Designing an antibody against the proteic killer suppression protein

The target is the bacterial proteic killer suppression protein: MEVEFKNKKLQKCYEIHSKGVREFGDVVASKYILRINTIMAASNIDELNRMPVIRCHPLHGNREGQYAINLTGQMRLIFTLDGDKLQIAKIEEVSKHYDG

Starting antibody Fv, with heavy chain (HC) and light chain (LC) each numbered sequentially: VH: QVQLQQPGAELVMPGASVKLSCKASGYTFTDYSMHWVKQRPGEGLEWIGEIWTESGYTNDNQKFKGKATLTVDKSSSTAYMQLSSLTSEDSAVYYCARTPIYAEDNVAMDYWGQGTSVTVSS VL: DIQMTQSPSSLSASLGGKVTITCKASQDIGNYLAWYQHKPGKGPRLLIHYTSTLEPGIPSRFSGSGSGRDYSFSISNLEPVDIATYYCLQYLVGFTFGAGTKLELK

Co-folded model of the target and the binder:
């Protein structure tokens, strides 16, 4: 899939590991890069949904249209889909998990 | 104490449907997804599908598409699997099992019910 | 789909002995492999995840190793309580169990 970033800070955290460490801490920064590489390697959202370890799933309620992927037990990567065939993943935020 | 409570047995007629239940207790139901797994007599384990308990989103094994339908009732902390158009090949033990939604590398099913034995009578 | 070939289908071993069970995947599964113990009348019990990480409360006489497509599970110092059927599970893409290995004590 193609990947876009909501802002330059999120893009630099992917491109430069030390900036990700400063922003998220070491463990989350490493998972952030790994998960974005996983998104890039996937052909479509259904392929991501079939990978158990990343826990890719759609969100609902006030986050309708967003997807989540796990970074750690408490941290997740939020992205949206774009393009005519939903082939573009736009990285929106790194957030702490909240129940419902 | 974590529990996944399943009925011990169901006797059903060919061509009918059955709705199996899995009642969770001792943990926050919506922090875990629920899986269903089939085991025919003398055979191994076969994954049917997984449901995200908060949203109702499902990830299903294509082999069971049209056979198994997964649902949840959050208010009763209960997961359900409906099996349709029953045949003798559907006679098996069916397990529910959970996985943390927000796990990292440990996404194997970490707790299982004791199973429901479904017998499709001729 | 990822296929799992588990060997052997059955084992017979002596108390205090050691057994090894193998699973081979049809493709590289990146160490996303678990081992389960299944006793009659009970639900399966998770023993090991991510190839070699023991679950809390699992005795250290259980071990796992491997990489790529080739994975092994061992039980040392066999006890009567180890009589069960053992399954591997891959969880890289979907969930696929091995066919199982029935362990009996002599």
């Amino acid at each position: 899939m193609e990947v876009e970033f909501k802002n330059k800070k999120l893009q630099k955290c992917y491109e430069i590991h030390s900036k990700g460490v400063r922003e998220f801490g070491d463990v989350v920064a490493s998972k952030y890069i790994l998960r974005i590489n996983t998104i890039m390697a996937a052909s479509n959202i259904d392929e991501l949904n079939r990978m158990p370890v990343i826990r890719c799933h759609p969100l609902h309620g006030n986050r309708e249209g967003q997807y989540a992927i796990n970074l750690t037990g408490q941290m997740r990567l939020i992205f949206t889909l774009d393009g005519d065939k939903l082939q573009i993943a736009k990285i929106e935020e790194v957030s702490k998990h909240y129940d419902g | 104490q974590v529990q996944l409570q399943q009925p011990g047995a169901e006797l059903v007629m060919p061509g009918a449907s059955v709705k199996l239940s899995c009642k969770a207790s001792g943990y926050t139901f919506t922090d875990y997804s629920m899986h269903w797994v089939k085991q025919r007599p003398g055979e191994g384990l076969e994954w049917i599908g997984e449901i995200w308990t908060e949203s109702g989103y499902t990830n299903d094994n294509q082999k069971f598409k049209g056979k198994a339908t997964l649902t949840v009732d959050k208010s009763s902390s209960t997961a359900y699997m409906q099996l349709s158009s029953l045949t003798s090949e559907d006679s098996a033990v069916y397990y529910c099992a959970r996985t943390p939604i927000y796990a990292e590398d440990n996404v194997a099913m970490d707790y299982w019910g004791q199973g429901t034995s479904v017998t499709v009578s001729s | 789909d990822i296929q799992m070939t588990q060997s052997p289908s059955s084992l017979s071993a002596s108390l205090g002995g050691k057994v090894t069970i193998t699973c081979k995947a049809s493709q590289d599964i990146g160490n996303y492999l678990a081992w389960y113990q299944h006793k009659p009348g009970k639900g399966p019990r998770l023993l090991i995840h991510y190839t070699s990480t023991l679950e809390p409360g699992i005795p250290s006489r259980f071990s796992g190793s491997g990489s790529g497509r080739d994975y092994s599970f061992s039980i040392s110092n066999l006890e009567p309580v180890d009589i069960a059927t053992y399954y591997c599970l891959q969880y890289l893409v979907g969930f696929t169990f091995g066919a199982g290995t029935k362990l009996e004590l002599k």

Every structure and every change in binding here is computed, not measured.

Design 1. Can the starting antibody tolerate HC tryptophan 52 to tyrosine and LC valine 93 to tyrosine without losing affinity?

Prediction: Yes, and affinity even improves. In CDR-H2, HC Tyr52 lies against target Arg55 and His57 as tryptophan does, but hydrogen bonds to Arg55 instead of His57. In CDR-L3, valine meets only target Arg50, whereas the larger LC Tyr93 also reaches Glu47 and Met51. Either replacement could be responsible, and both carry forward as the current lead.

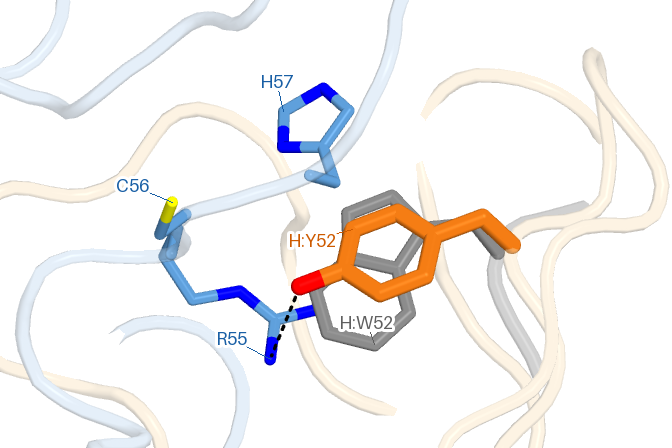
HC tryptophan 52 to tyrosine near target Arg55 and His57, with the old side chain gray, the new one orange and target residues blue. Each close-up shows one of several predicted models, with close polar atoms joined by dashes; the description keeps to bonds found in a majority of the models.

Design 2. Which binds more strongly, the current lead or a variant with HC tyrosine 57 to aspartate, asparagine 59 to methionine and tyrosine 102 to valine?

Prediction: The current lead, by far. Its HC Tyr57 rests on target Asn49 and Pro58, HC Tyr57 and Asn59 both hydrogen bond to Asn49, and HC Tyr102 lies against target Arg76 and His97. The variant cannot be placed reliably on the target, so its contacts are unknown. Removing two rings and a polar amide together may cost too much.

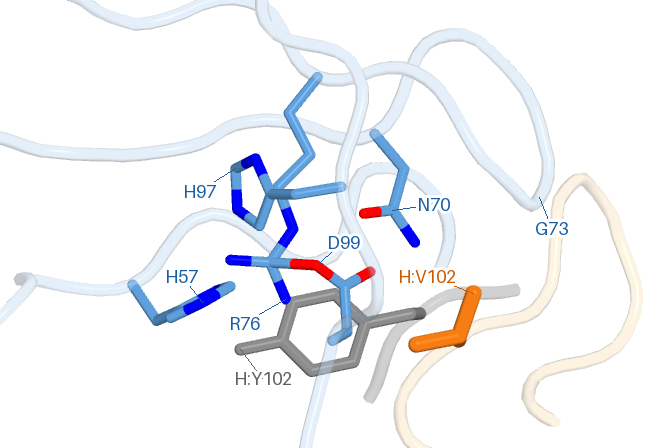
HC tyrosine 102 to valine, with target Arg76 and His97.

Design 3. How do HC tyrosine 57 to arginine and isoleucine 101 to proline change binding?

Prediction: They erode it severely, and the current lead stands. Again no trustworthy bound arrangement emerges. Arginine puts a flexible, charged chain where a ring covers target Asn49 and Pro58. Proline restricts the CDR-H3 backbone where HC Ile101 hydrogen bonds to target Asn70. Either could be disruptive.

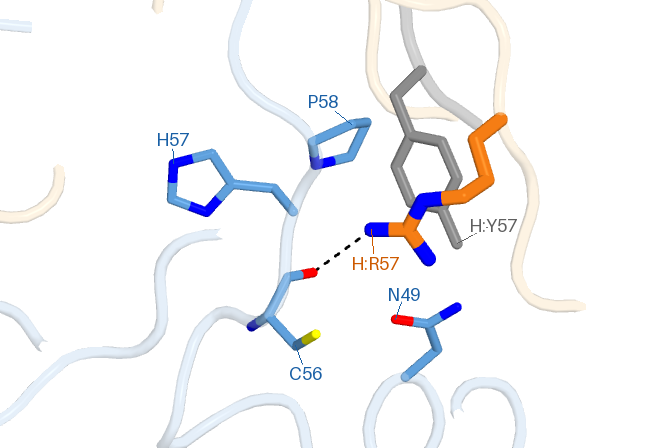
HC tyrosine 57 to arginine, with target Asn49, His57 and Pro58.

Design 4. Will HC threonine 99 to serine let the antibody engage the target more strongly?

Prediction: Yes, more strongly, and this becomes the current lead. Threonine only grazes target Arg55, while serine hydrogen bonds to it through both side chain and backbone. Dropping the methyl group probably lets this CDR-H3 residue settle against the arginine. The gain comes even though LC Tyr93 loses touch with target Met51.

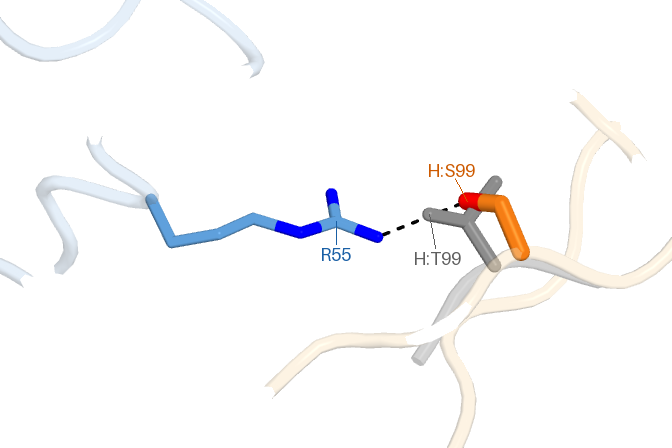
HC threonine 99 to serine beside target Arg55.

Design 5. Is affinity preserved with HC alanine 103 to tyrosine and LC tyrosine 91 to phenylalanine?

Prediction: No, affinity drops, so neither is kept. HC Ala103 brushes target Val53, Asn70 and Gly73, but the much larger tyrosine finds no lasting contact. LC Phe91 keeps the tyrosine's contact with target Val53 and adds Pro52. A poor fit for the ring at HC 103 is plausible, though the two effects cannot be separated.

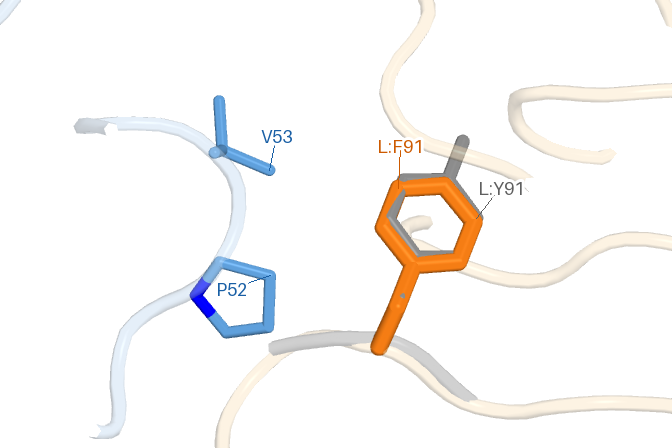
LC tyrosine 91 to phenylalanine, with target Pro52 and Val53.

Design 6. How does LC phenylalanine 95 to leucine rank against the current lead?

Prediction: They look equivalent, and phenylalanine stays. Both side chains rest on target Pro52. A proline ring offers a small nonpolar surface, which an aliphatic side chain apparently covers about as well as an aromatic one.

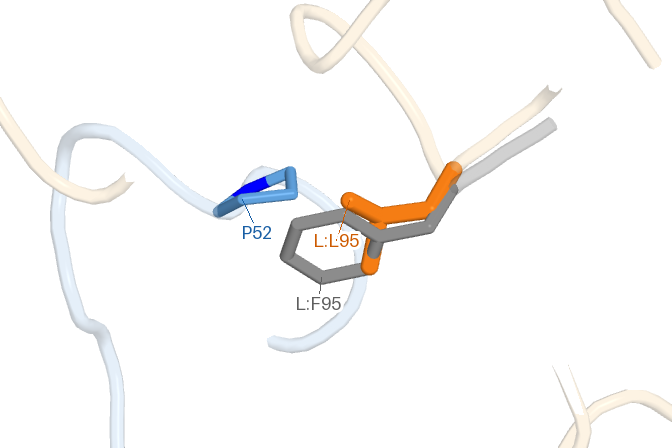
LC phenylalanine 95 to leucine against target Pro52.

Design 7. What does HC serine 55 to tyrosine do to binding?

Prediction: It leaves binding about as is, and serine remains. Serine touches His60 in a target loop. Tyrosine keeps that contact, reaches target Leu59 and hydrogen bonds to the His60 backbone. The contacts do not explain why these additions bring no gain.

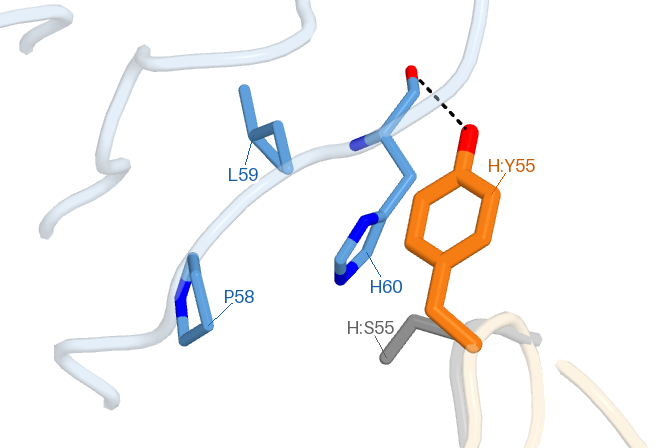
HC serine 55 to tyrosine, with target Leu59 and His60.

Design 8. Will HC tyrosine 52 to asparagine strengthen the hold on the target?

Prediction: No, the hold is far weaker, and tyrosine stays. Its ring lies against target Arg55 and His57, whereas asparagine only skims His57. HC Ser55 also loses target His60, and HC Ser99 its backbone bond to Arg55. New contacts from HC Ile101 to Arg55 and LC Tyr93 to target Met51 do not compensate. The flat arginine and histidine side chains seem to need a broad aromatic partner.

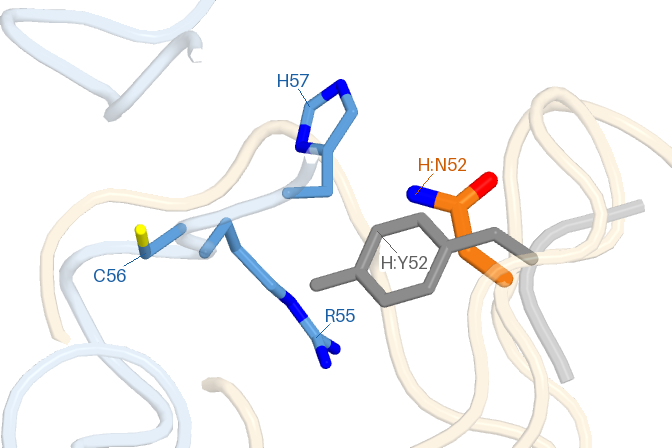
HC tyrosine 52 to asparagine, with target Arg55 and His57.

Design 9. Are HC tyrosine 57 to valine, HC valine 107 to glycine and LC tyrosine 91 to phenylalanine tolerated together?

Prediction: No, much affinity is lost, and the current lead holds. HC Tyr57 contacts target Asn49, His57 and Pro58, but valine reaches only Pro58. HC Val107 covers target Pro52, Val53 and Arg55, while glycine scarcely meets the first two. LC Phe91 again adds Pro52, and HC Ile101 gains Arg55. Lost packing at the two shrunken positions is a likely cause, but no replacement is isolated.

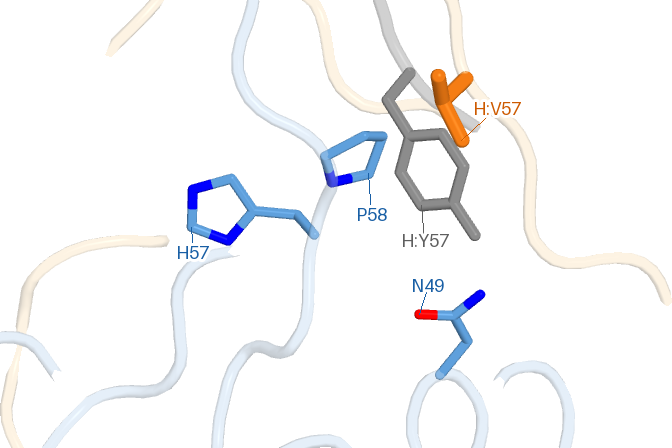
HC tyrosine 57 to valine, with target Asn49, His57 and Pro58.

Design 10. Set HC tyrosine 57 to phenylalanine against the current lead: which binds more strongly?

Prediction: The variant appears stronger and becomes the current lead. Phenylalanine gives up the hydrogen bond to target Asn49 but still lies across Asn49, His57 and Pro58. The ring therefore seems to be what matters. One possible reason for the gain is that the hydroxyl's bond does not repay the cost of taking it out of water.

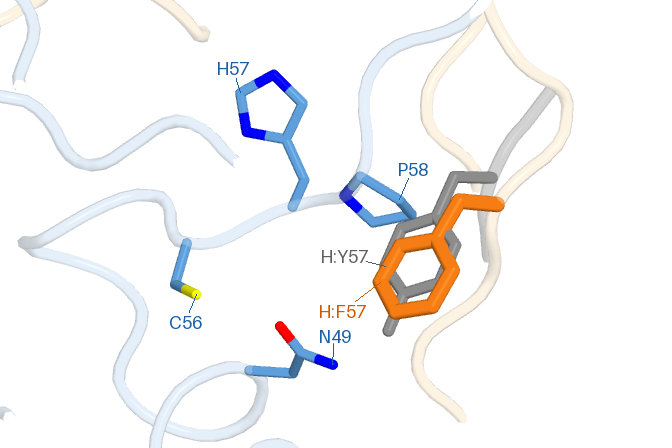
HC tyrosine 57 to phenylalanine, with target Asn49, His57 and Pro58.

Design 11. How does HC tyrosine 102 to phenylalanine affect binding?

Prediction: Binding stays about the same, so tyrosine is retained. Either ring rests on target His97. The hydroxyl appears to be neither a help nor a burden at this CDR-H3 position.

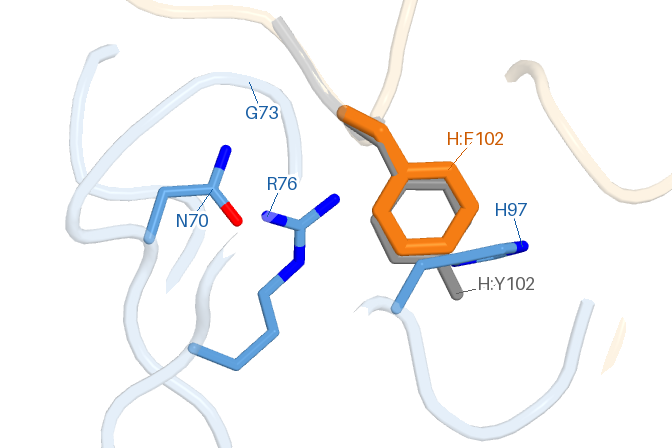
HC tyrosine 102 to phenylalanine, with target Arg76 and His97.

Design 12. Will HC serine 33 to threonine make the antibody bind more tightly?

Prediction: No, about as tightly, and serine stays. Both hydroxyls hydrogen bond from CDR-H1 to target Arg55. With threonine, HC Tyr52 and the HC Ser99 backbone lose their own bonds to that arginine, with no evident net cost.

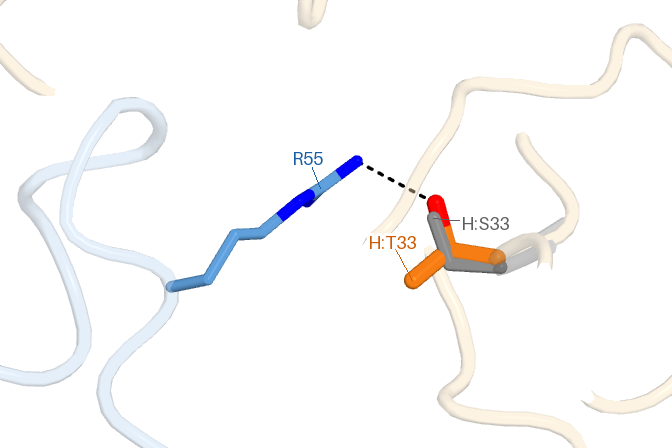
HC serine 33 to threonine beside target Arg55.

Design 13. Is HC serine 99 to threonine tolerated without loss of affinity?

Prediction: No, affinity falls, and serine is kept. Both hydrogen bonds to target Arg55 disappear, leaving only a glancing contact. This reversal agrees with design 4. Both residues carry a hydroxyl, so threonine's branching probably prevents the geometry needed to use it.

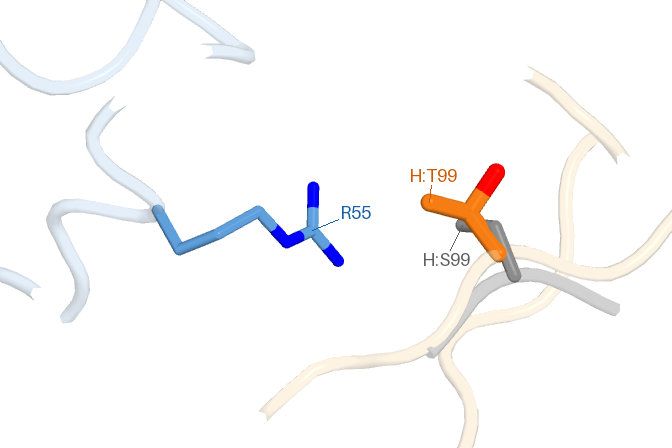
HC serine 99 to threonine beside target Arg55.

Design 14. Which is the stronger binder, the current lead or HC serine 33 to glycine?

Prediction: Neither; they look alike, and the current lead is unchanged. Glycine makes no lasting target contact, so the serine's hydrogen bond to target Arg55 goes. HC Tyr52 also loses its bond to Arg55, and LC Tyr91 its contact with target Pro52. With serine, threonine and glycine comparable, the bond from HC 33 seems dispensable, perhaps because Arg55 has other partners.

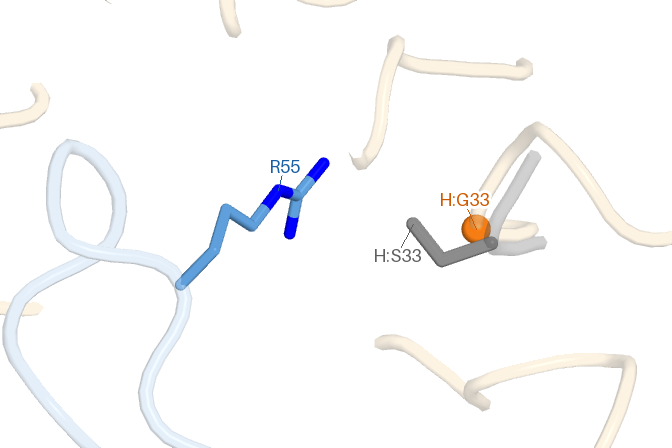
HC serine 33 to glycine beside target Arg55.

Design 15. What happens to binding with HC tyrosine 52 to histidine and alanine 103 to leucine?

Prediction: It erodes sharply, and both are discarded. Histidine keeps contact with target His57 but lacks the tyrosine's hydrogen bond to Arg55. HC Leu103 merely brushes target Asn70, to which alanine makes a backbone hydrogen bond. HC Ser55 gains a backbone bond to target His60, while LC Tyr91 loses Pro52. A smaller ring at HC 52 and extra bulk at HC 103 both echo earlier losses, so either may contribute.

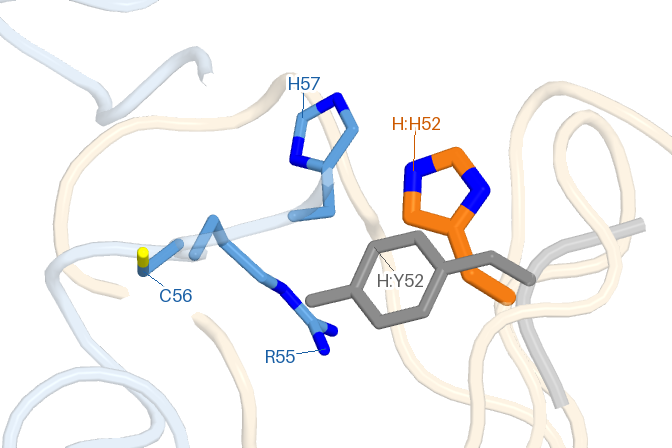
HC tyrosine 52 to histidine, with target Arg55 and His57.

Design 16. Will HC alanine 103 to serine, HC glutamate 104 to aspartate and LC glycine 94 to leucine give stronger engagement?

Prediction: Yes, stronger, and all three enter the current lead. HC Ser103 trades the backbone bond to target Asn70 for light contact with Asn70, Thr72 and Gly73. The shorter HC Asp104 stays against target Thr72 and adds a hydrogen bond to the Gly73 backbone. LC Leu94 preserves the backbone bond to target Arg50 and adds side-chain packing on it.

HC Asp105 also gains salt bridges to target Lys31 and Arg35 and contact with Val53, while LC Tyr91 loses Pro52. CDR-H3 may sit more favorably, but no single replacement can take the credit.

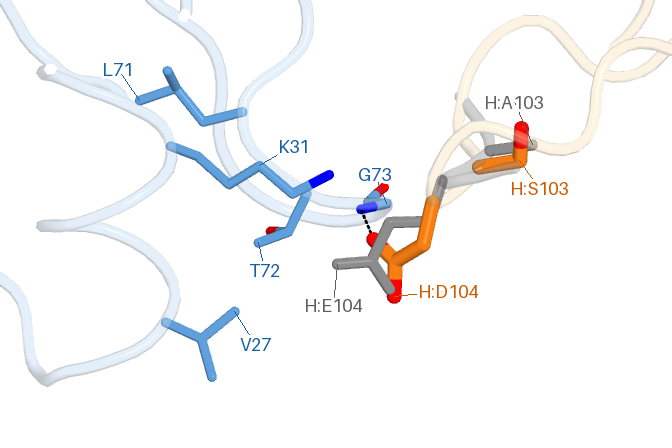
HC glutamate 104 to aspartate and alanine 103 to serine, with target Lys31, Thr72 and Gly73.

Design 16 is the best overall, predicted to bind far better than the start and with a confidently modelled interface. It carries HC Tyr52, Phe57, Ser99, Ser103 and Asp104, plus LC Tyr93 and Leu94.

Final sequence: VH: QVQLQQPGAELVMPGASVKLSCKASGYTFTDYSMHWVKQRPGEGLEWIGEIYTESGFTNDNQKFKGKATLTVDKSSSTAYMQLSSLTSEDSAVYYCARSPIYSDDNVAMDYWGQGTSVTVSS VL: DIQMTQSPSSLSASLGGKVTITCKASQDIGNYLAWYQHKPGKGPRLLIHYTSTLEPGIPSRFSGSGSGRDYSFSISNLEPVDIATYYCLQYLYLFTFGAGTKLELK

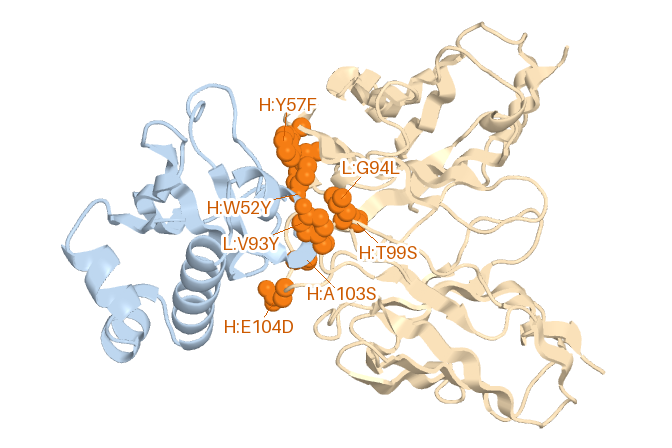
The whole final complex, with the target pale blue, the antibody pale orange and side chains that differ from the start as orange spheres.

The predictions favor a binder built around target Arg55, which forms a salt bridge with HC Glu50 and hydrogen bonds with HC Ser33, Tyr52, Ser99 and the Pro100 backbone. They favor unbranched serine at HC 99, a large aromatic at HC 52 against target Arg55 and His57, and phenylalanine at HC 57 across target Asn49, His57 and Pro58.

Support that is not tested in isolation comes from HC Val107 on target Pro52 and Val53, LC Tyr93 and Leu94 on target Arg50, a small residue at HC 103, and aspartates at HC 104 and 105 facing the target's Gly73 backbone and basic Lys31 and Arg35. HC 33, 55 and 102 and LC 95 accept the single replacements tried with little predicted change.

The predictions argue against asparagine at HC 52 and threonine at HC 99. On evidence from combined replacements only, they also discourage histidine at HC 52, nonaromatic residues at HC 57, proline at HC 101, bulk at HC 103 and glycine at HC 107.